# Editing a nanobody against an ArnR1-like protein

The target is an archaeal ArnR1-like winged helix-turn-helix domain-containing protein: MVGRREKFQIIDDILNLLMEKGKVKITHILYGSNLSYDRLKVYIEELKENQFIEIVKEKDKTLYKITDKGLKLISETKKFKEMMDAFGI

The starting binder is a nanobody: QVQLVESGGSLVQPGGSLRLSCAASGRTFSDYNMGWFRQAPGKEREFVAAIKRYSGSTNYADSAKGRFTLSRDNTKNTVYLQMNSLKPDDTAVYYCAATRNFLLSRRGDSYDYWGQGTQVTVSS

This is the structural model for those sequences.
């Protein structure tokens, strides 16, 4: 079972991937990962519903990109991680 | 598909320093979490340090904390392990490893690609 910390780490990785790559298909996010397509879709829908990512449609392709709200979440996550590292966690 | 080649392993006196390098071939180096493991003769391979793709967050084994620093340079497709205050117990073959797994892992079986290793010997 994926715990709350692991879920957060997966969400952070997806957001950082989108920030690095720009607009990508869900299959690009899935490539080489240890997640099933169905599990990844659950994360993608949650991120979309909370407006951390958005759909960009190009012809017959569905692409995903990070939003300004998603970029803010990355920044806050980084600050939290820096605090944890300072305490040796 | 990435190929990893470690370098920098040497004989060094206790208290000395070494910098190990792991050069990766491939255009997608930035998409990999990178880890360092080591194996001493007669012992199981153990985790040393790992660095997250994209964010650059690091994780260190207790034996490495405060002495070892892991960094990555995506423009050179290379990770570096700076090892300071070396002890005889640090003697091992050091392996670089890579994976596209979303999670940074201390487990060797989470890594898909491995280098051939570089020997570090800490001896007076």
């Amino acid at each position: 079972m994926v715990g709350r910390r692991e879920k957060f780490q997966i969400i952070d990785d997806i957001l950082n991937l989108l920030m690095e790559k720009g607009k990508v298909k869900i299959t690009h996010i899935l490539y080489g990962s240890n997640l099933s397509y169905d599990r990844l879709k659950v994360y993608i829908e949650e991120l979309k519903e909370n407006q951390f990512i958005e759909i960009v449609k190009e012809k017959d392709k569905t692409l995903y990109k990070i939003t300004d709200k998603g970029l803010k979440l990355i920044s806050e996550t980084k600050k939290f991680k820096e605090m944890m590292d300072a305490f040796g966690i | 598909q990435v190929q990893l080649v470690e370098s920098g392993g040497s004989l060094v006196q206790p208290g000395g320093s070494l910098r190990l390098s792991c050069a990766a071939s491939g255009r997608t180096f930035s998409d990999y979490n990178m880890g360092w493991f080591r194996q001493a003769p007669g012992k199981e391979r153990e985790f040393v340090a790992a660095i997250k793709r994209y964010s650059g967050s690091t994780n260190y084994a207790d034996s490495a904390k405060g002495r070892f620093t892991l960094s990555r340079d995506n423009t050179k497709n290379t990770v570096y392990l700076q090892m300071n205050s070396l002890k005889p117990d640090d003697t091992a073959v050091y392996y670089c490893a890579a994976t596209r797994n979303f999670l940074l892992s201390r487990r060797g079986d989470s890594y898909d690609y491995w280098g051939q290793g570089t020997q570090v010997t800490v001896s007076s």

Numbering runs sequentially along each chain, without an antibody scheme. The target site includes a helical stretch from Glu6 to Lys21, where charged side chains mix with hydrophobic ones, and a loop from Tyr31 to Leu35. The nanobody meets it with its binding loops, CDR1, CDR2 and CDR3.

Each mutant is compared with the parent sequence, the best design so far. All structures and changes in binding are predicted rather than measured.

## Serine 57 to glycine

Ser57 in CDR2 rests against the target's Lys81. With glycine in its place, predicted binding is essentially unchanged, and serine stays. The mutant cannot be placed reliably on the target, but the result suggests that this contact contributes little.

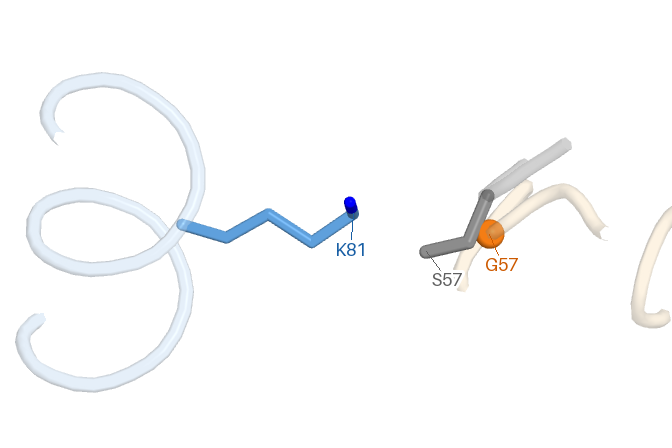
Serine 57 to glycine beside Lys81, with the old side chain gray, the new residue orange and the target blue. The close-ups each come from a single predicted structure, whose polar contacts are dashed; the text follows the consensus of the predictions, so the two can differ.

## Tyrosine 54 to phenylalanine

Tyr54 in CDR2 lies against the target's Asn16, Leu17 and Glu20. Phenylalanine keeps the ring and drops the hydroxyl. The modelled interaction gets weaker. The new contacts are uncertain, but the hydroxyl may suit this partly polar patch.

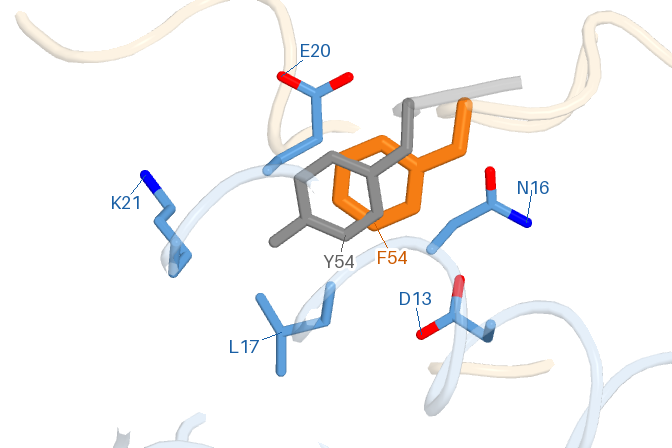
Tyrosine 54 to phenylalanine, near target Asn16, Leu17 and Glu20.

## Phenylalanine 102 to glutamine

Phe102 in CDR3 touches the target's Asp13, Ser33 and Leu35, spanning helix and loop. The glutamine mutant ranks lower. Its placement is unresolved, though a flexible polar side chain probably fills this space less well than a hydrophobic ring.

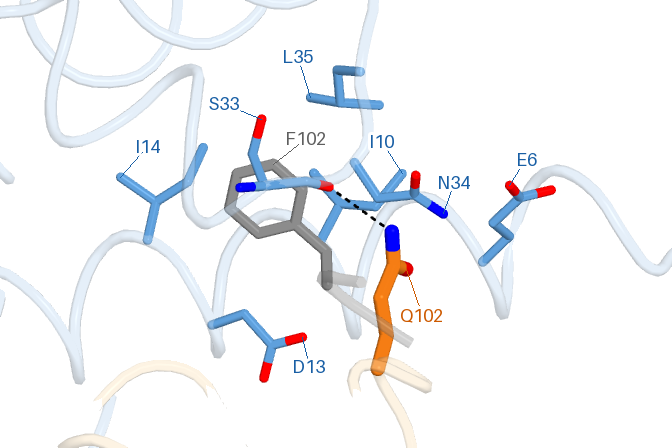
Phenylalanine 102 to glutamine, near target Asp13, Ser33 and Leu35.

## Phenylalanine 102 to proline

Proline now replaces the same ring between the target's helix and loop. Predicted binding is reduced, and no dependable pose emerges. Proline probably lacks the necessary reach and may also distort the CDR3 backbone.

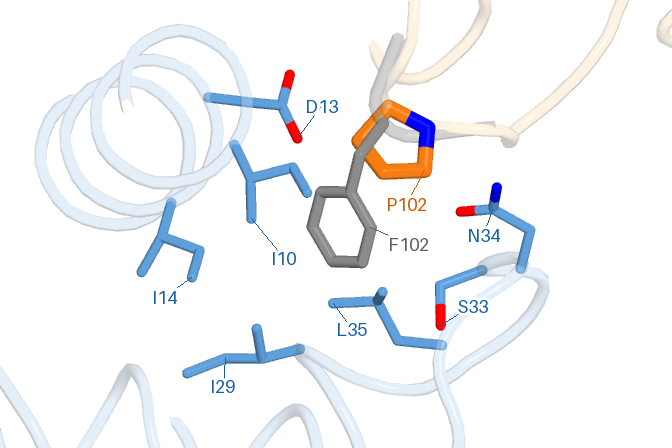
Phenylalanine 102 to proline, laid onto the earlier design's pose near target Asp13, Ser33 and Leu35.

## Arginine 100 to tyrosine

Arg100 in CDR3 lies along Tyr31 and Gly32 of the target loop. Substituting tyrosine gives a poorer predicted binder with uncertain contacts. A rigid, neutral ring may follow this surface less well than arginine's long, charged side chain.

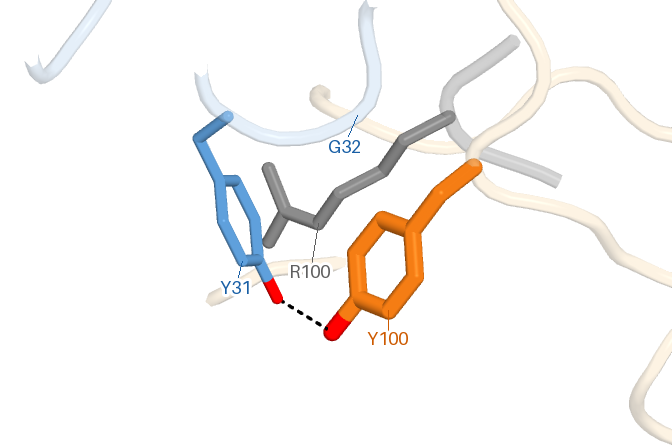
Arginine 100 to tyrosine, beside target Tyr31 and Gly32.

## Serine 55 to threonine

Ser55 in CDR2 only grazes the target's Asp12 and Asn16, and threonine adds a methyl group. The predicted effect is positive, so this mutant becomes the parent sequence.

Thr55 makes the same faint contacts, which leaves the gain unexplained locally. Over in CDR3, Asn101 shifts its hydrogen bond with the target's Asn34 onto that residue's backbone, perhaps reflecting a small adjustment in how the nanobody sits.

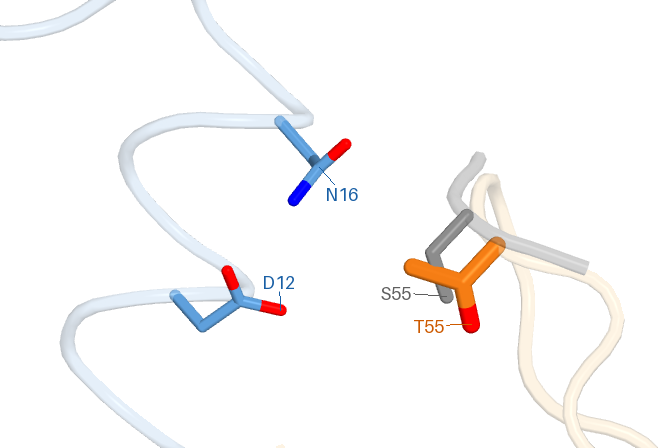
Serine 55 to threonine, beside target Asp12 and Asn16.

## Phenylalanine 102 to tryptophan and aspartate 112 to glutamine

Both edits fall in CDR3. Phe102 now contacts the target's Asp13, Ile14, Ile29, Ser33 and Leu35, while Asp112 brushes its Gly32. The double mutant ranks far lower and has no reliable pose. Tryptophan may be too bulky here, although the two edits cannot be judged separately.

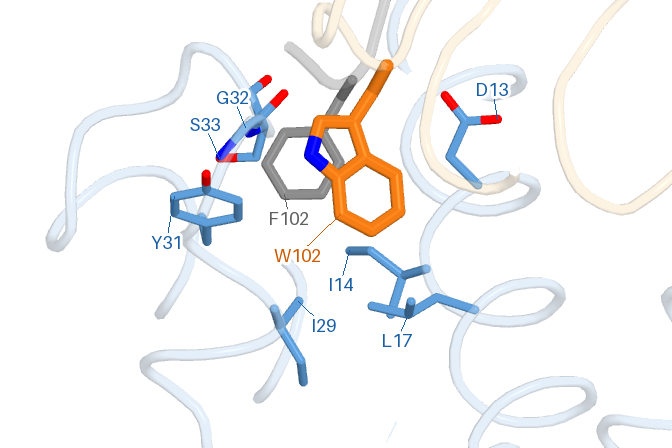
Phenylalanine 102 to tryptophan, near target Asp13, Ile14, Ile29 and Ser33.

## Tyrosine 54 to histidine

Histidine puts a smaller, more polar ring where the binder's Tyr54 meets the target's Asn16, Leu17 and Glu20. Predicted binding is greatly reduced. The geometry is uncertain, but together with the phenylalanine mutant, this suggests that the patch favors tyrosine's combination of ring and hydroxyl.

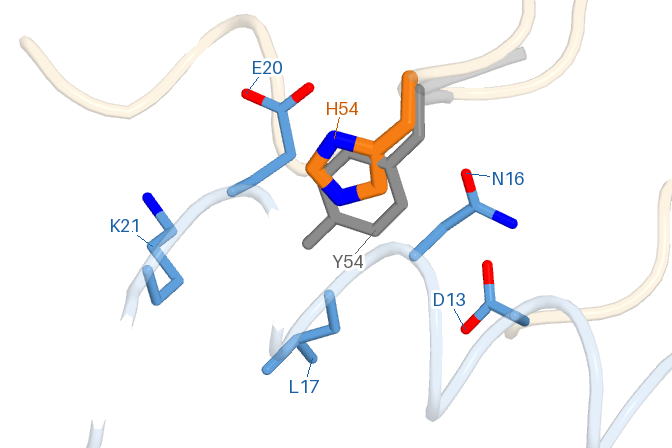
Tyrosine 54 to histidine, laid onto the earlier design's pose near target Asn16, Leu17 and Glu20.

## Lysine 52 to isoleucine and arginine 53 to threonine

Lys52 and Arg53 in CDR2 both form salt bridges with the target's Asp13, and Lys52 also presses against it. With both replaced by neutral residues, the modelled interaction gets much weaker. No trustworthy pose results. Lost charge pairing is the likely cause, though each edit's share is unknown.

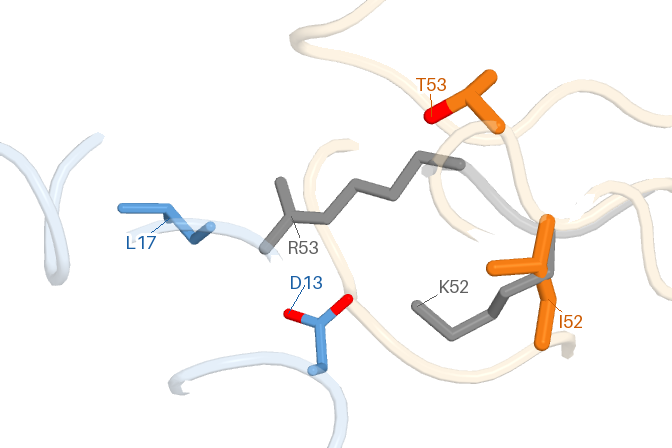
Lysine 52 to isoleucine and arginine 53 to threonine, laid onto the earlier design's pose near target Asp13 and Leu17.

## Serine 30 to glycine

Ser30 in CDR1 makes only glancing contact with the target's Lys21. Removing its side chain has a negative predicted effect and leaves the placement unclear. So faint a contact hardly explains the loss; glycine may instead loosen the loop.

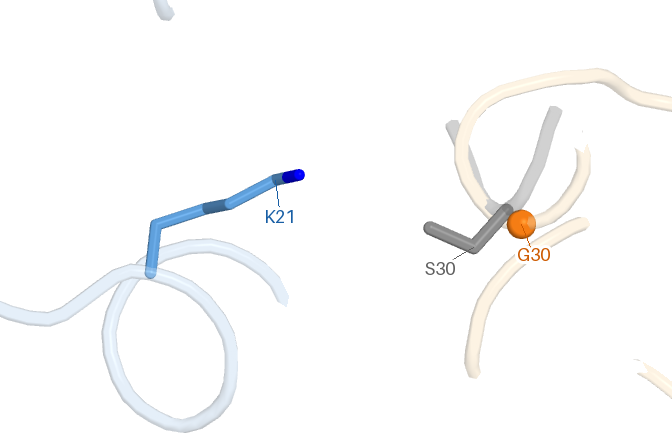
Serine 30 to glycine, beside target Lys21.

## Arginine 100 to tyrosine, with Thr55 present

This edit recurs in the parent sequence carrying Thr55, where Arg100 still lies along the target's Tyr31 and Gly32. The mutant is a much poorer predicted binder. Its contacts are again unresolved, but the agreement across two backgrounds supports a preference for arginine over tyrosine.

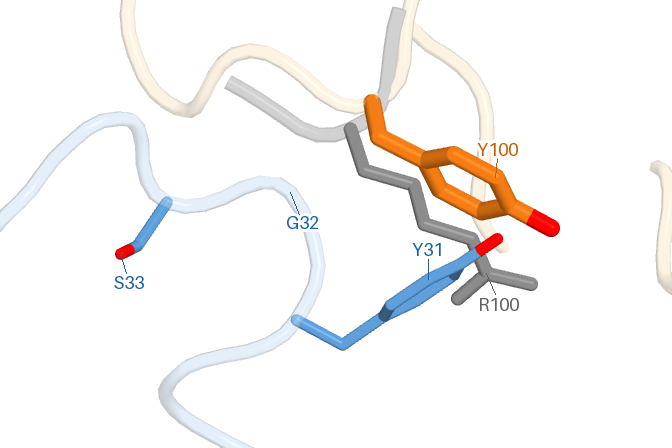
Arginine 100 to tyrosine, near target Tyr31, Gly32 and Ser33.

## Threonine 55 to tyrosine and arginine 100 to methionine

The binder's Thr55 skims the target's Asp12 and Asn16, while Arg100 leans on the target loop. Introducing tyrosine and methionine together sharply reduces predicted binding, with no clear arrangement of the complex. Added bulk at 55, lost charge at 100, or both could be responsible.

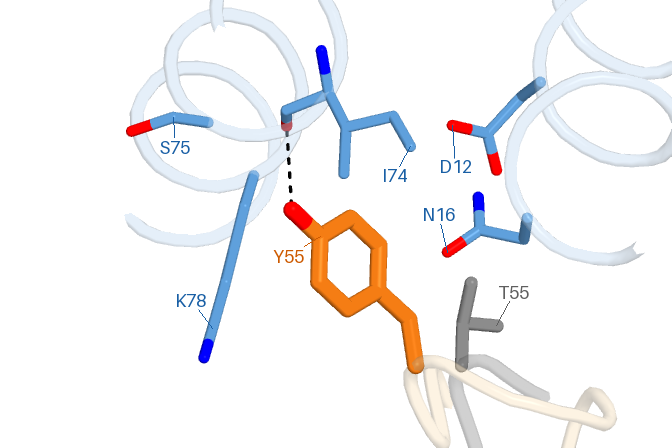
Threonine 55 to tyrosine, near target Asp12, Asn16, Ile74, Ser75 and Lys78.

## Leucine 103 to valine

Leu103 in CDR3 sits against Glu6, Gln9 and Ile10 on the target helix. With the shorter valine, the modelled interaction gets stronger, and the edit joins Thr55 in the parent sequence.

Val103 keeps the contacts with Gln9 and Ile10 but gives up Glu6. A compact hydrophobic side chain may fit beside Ile10 without crowding the charged glutamate. Touching more residues is not necessarily an advantage.

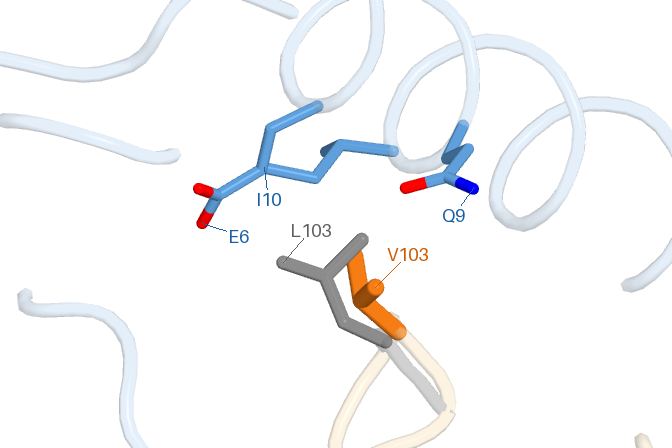
Leucine 103 to valine, beside target Glu6, Gln9 and Ile10.

## Arginine 100 to phenylalanine and asparagine 101 to glutamine

In CDR3, Arg100 contacts the target's Tyr31 and Gly32, while Asn101 rests on the target's Asn34 and hydrogen bonds to its backbone. The predicted effect of changing both is strongly negative. The new contacts are uncertain. Phenylalanine may share tyrosine's drawbacks at 100, and glutamine's extra length may misplace the hydrogen bond.

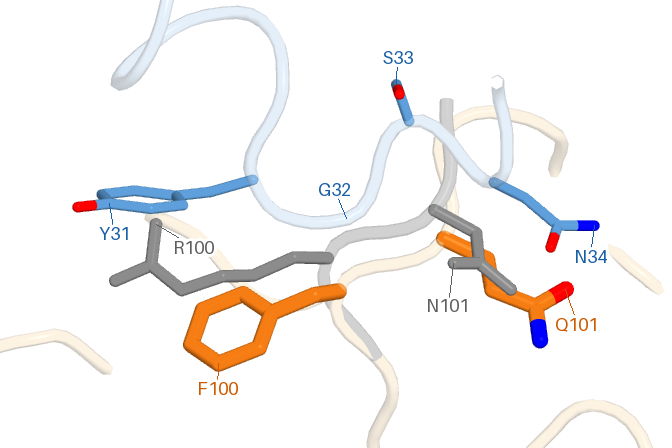
Arginine 100 to phenylalanine and asparagine 101 to glutamine, along target Tyr31 to Asn34.

## Asparagine 101 to leucine

Leucine is a similarly sized, nonpolar replacement for the binder's Asn101, which hydrogen bonds to the backbone of the target's Asn34. This mutant ranks far lower and cannot be positioned with confidence. Leucine's side chain cannot form hydrogen bonds, so the amide probably matters here.

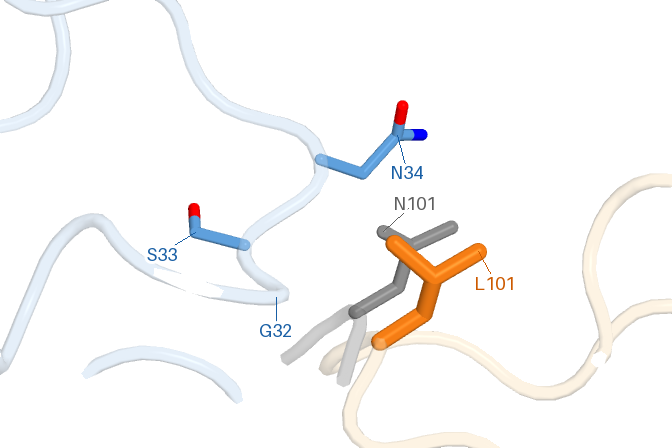
Asparagine 101 to leucine, near target Gly32, Ser33 and Asn34.

## Serine 30 to arginine and serine 110 to aspartate

In the current parent sequence, neither Ser30 in CDR1 nor Ser110 in CDR3 consistently touches the target. With arginine and aspartate in these positions, predicted binding is improved, and both edits are carried forward.

Arg30 forms a salt bridge with the target's Glu20, although it also approaches the like charge of Lys21. Asp110 finds no stable partner on the target. The bridge is a plausible source of the gain, but neither edit is tested alone.

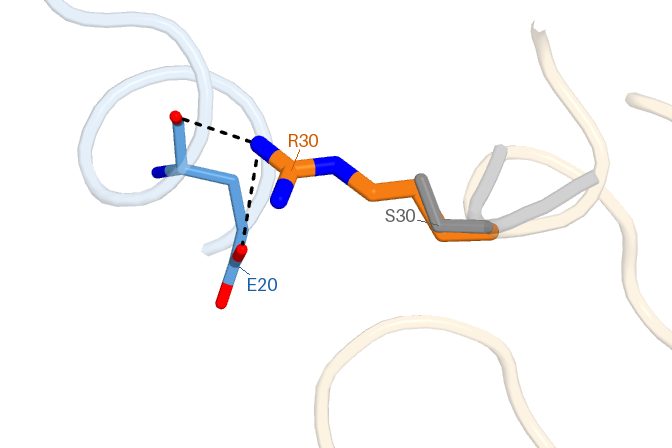
Serine 30 to arginine, beside target Glu20.

## Arginine 30 to serine and threonine 55 to serine

These edits restore the binder's original serines in place of Arg30, which pairs with the target's Glu20, and Thr55, which lightly touches its Asp12 and Asn16. The modelled interaction gets much weaker, so the parent sequence stands.

Ser30 has no lasting target contact, and Ser55 grazes only Asn16. Losing the salt bridge probably contributes, but the mutant also gives up Thr55, which helps on its own in the earlier comparison.

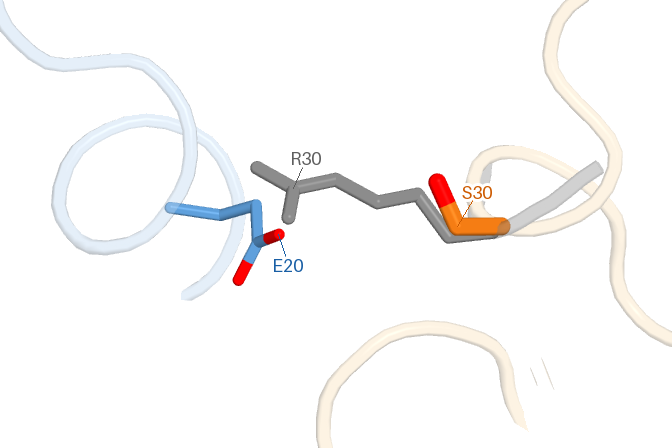
Arginine 30 to serine, beside target Glu20.

## The resulting design

The best design combines serine 30 to arginine, serine 55 to threonine, leucine 103 to valine and serine 110 to aspartate. It ranks far higher than the starting nanobody, and its interface is predicted with moderate confidence.

Its sequence is: QVQLVESGGSLVQPGGSLRLSCAASGRTFRDYNMGWFRQAPGKEREFVAAIKRYTGSTNYADSAKGRFTLSRDNTKNTVYLQMNSLKPDDTAVYYCAATRNFVLSRRGDDYDYWGQGTQVTVSS

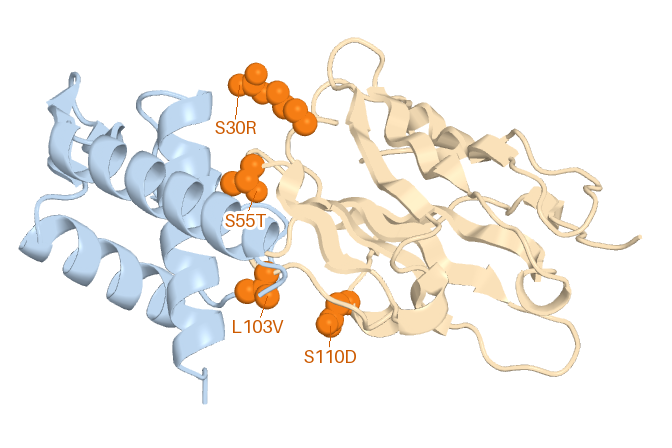
The final complex, with the target pale blue, the binder pale orange and the side chains that differ from the start as orange spheres.

## What this target wants from a binder

Along the target helix, the predictions favor complementary charges: binder Lys52 and Arg53 against Asp13, and probably Arg30 against Glu20. The binder's Asp31 also pairs with the target's Lys21, though no mutant tests it. Tyrosine is preferred at binder position 54, over the target's Asn16, Leu17 and Glu20, with threonine beside it at 55.

In CDR3, the predictions favor arginine at 100 along the target loop, asparagine at 101 for a hydrogen bond to the target backbone, phenylalanine at 102 between helix and loop, and a compact valine at 103. The contribution of Asp110 remains unknown.

On the evidence of single edits, the substitutions to avoid are glycine at 30, phenylalanine or histidine at 54, tyrosine at 100, leucine at 101, and glutamine or proline at 102. Neutralizing 52 and 53 together is also strongly disfavored. Tyrosine at 55, methionine or phenylalanine at 100, glutamine at 101 and tryptophan at 102 are suspect, but each appears only alongside another edit.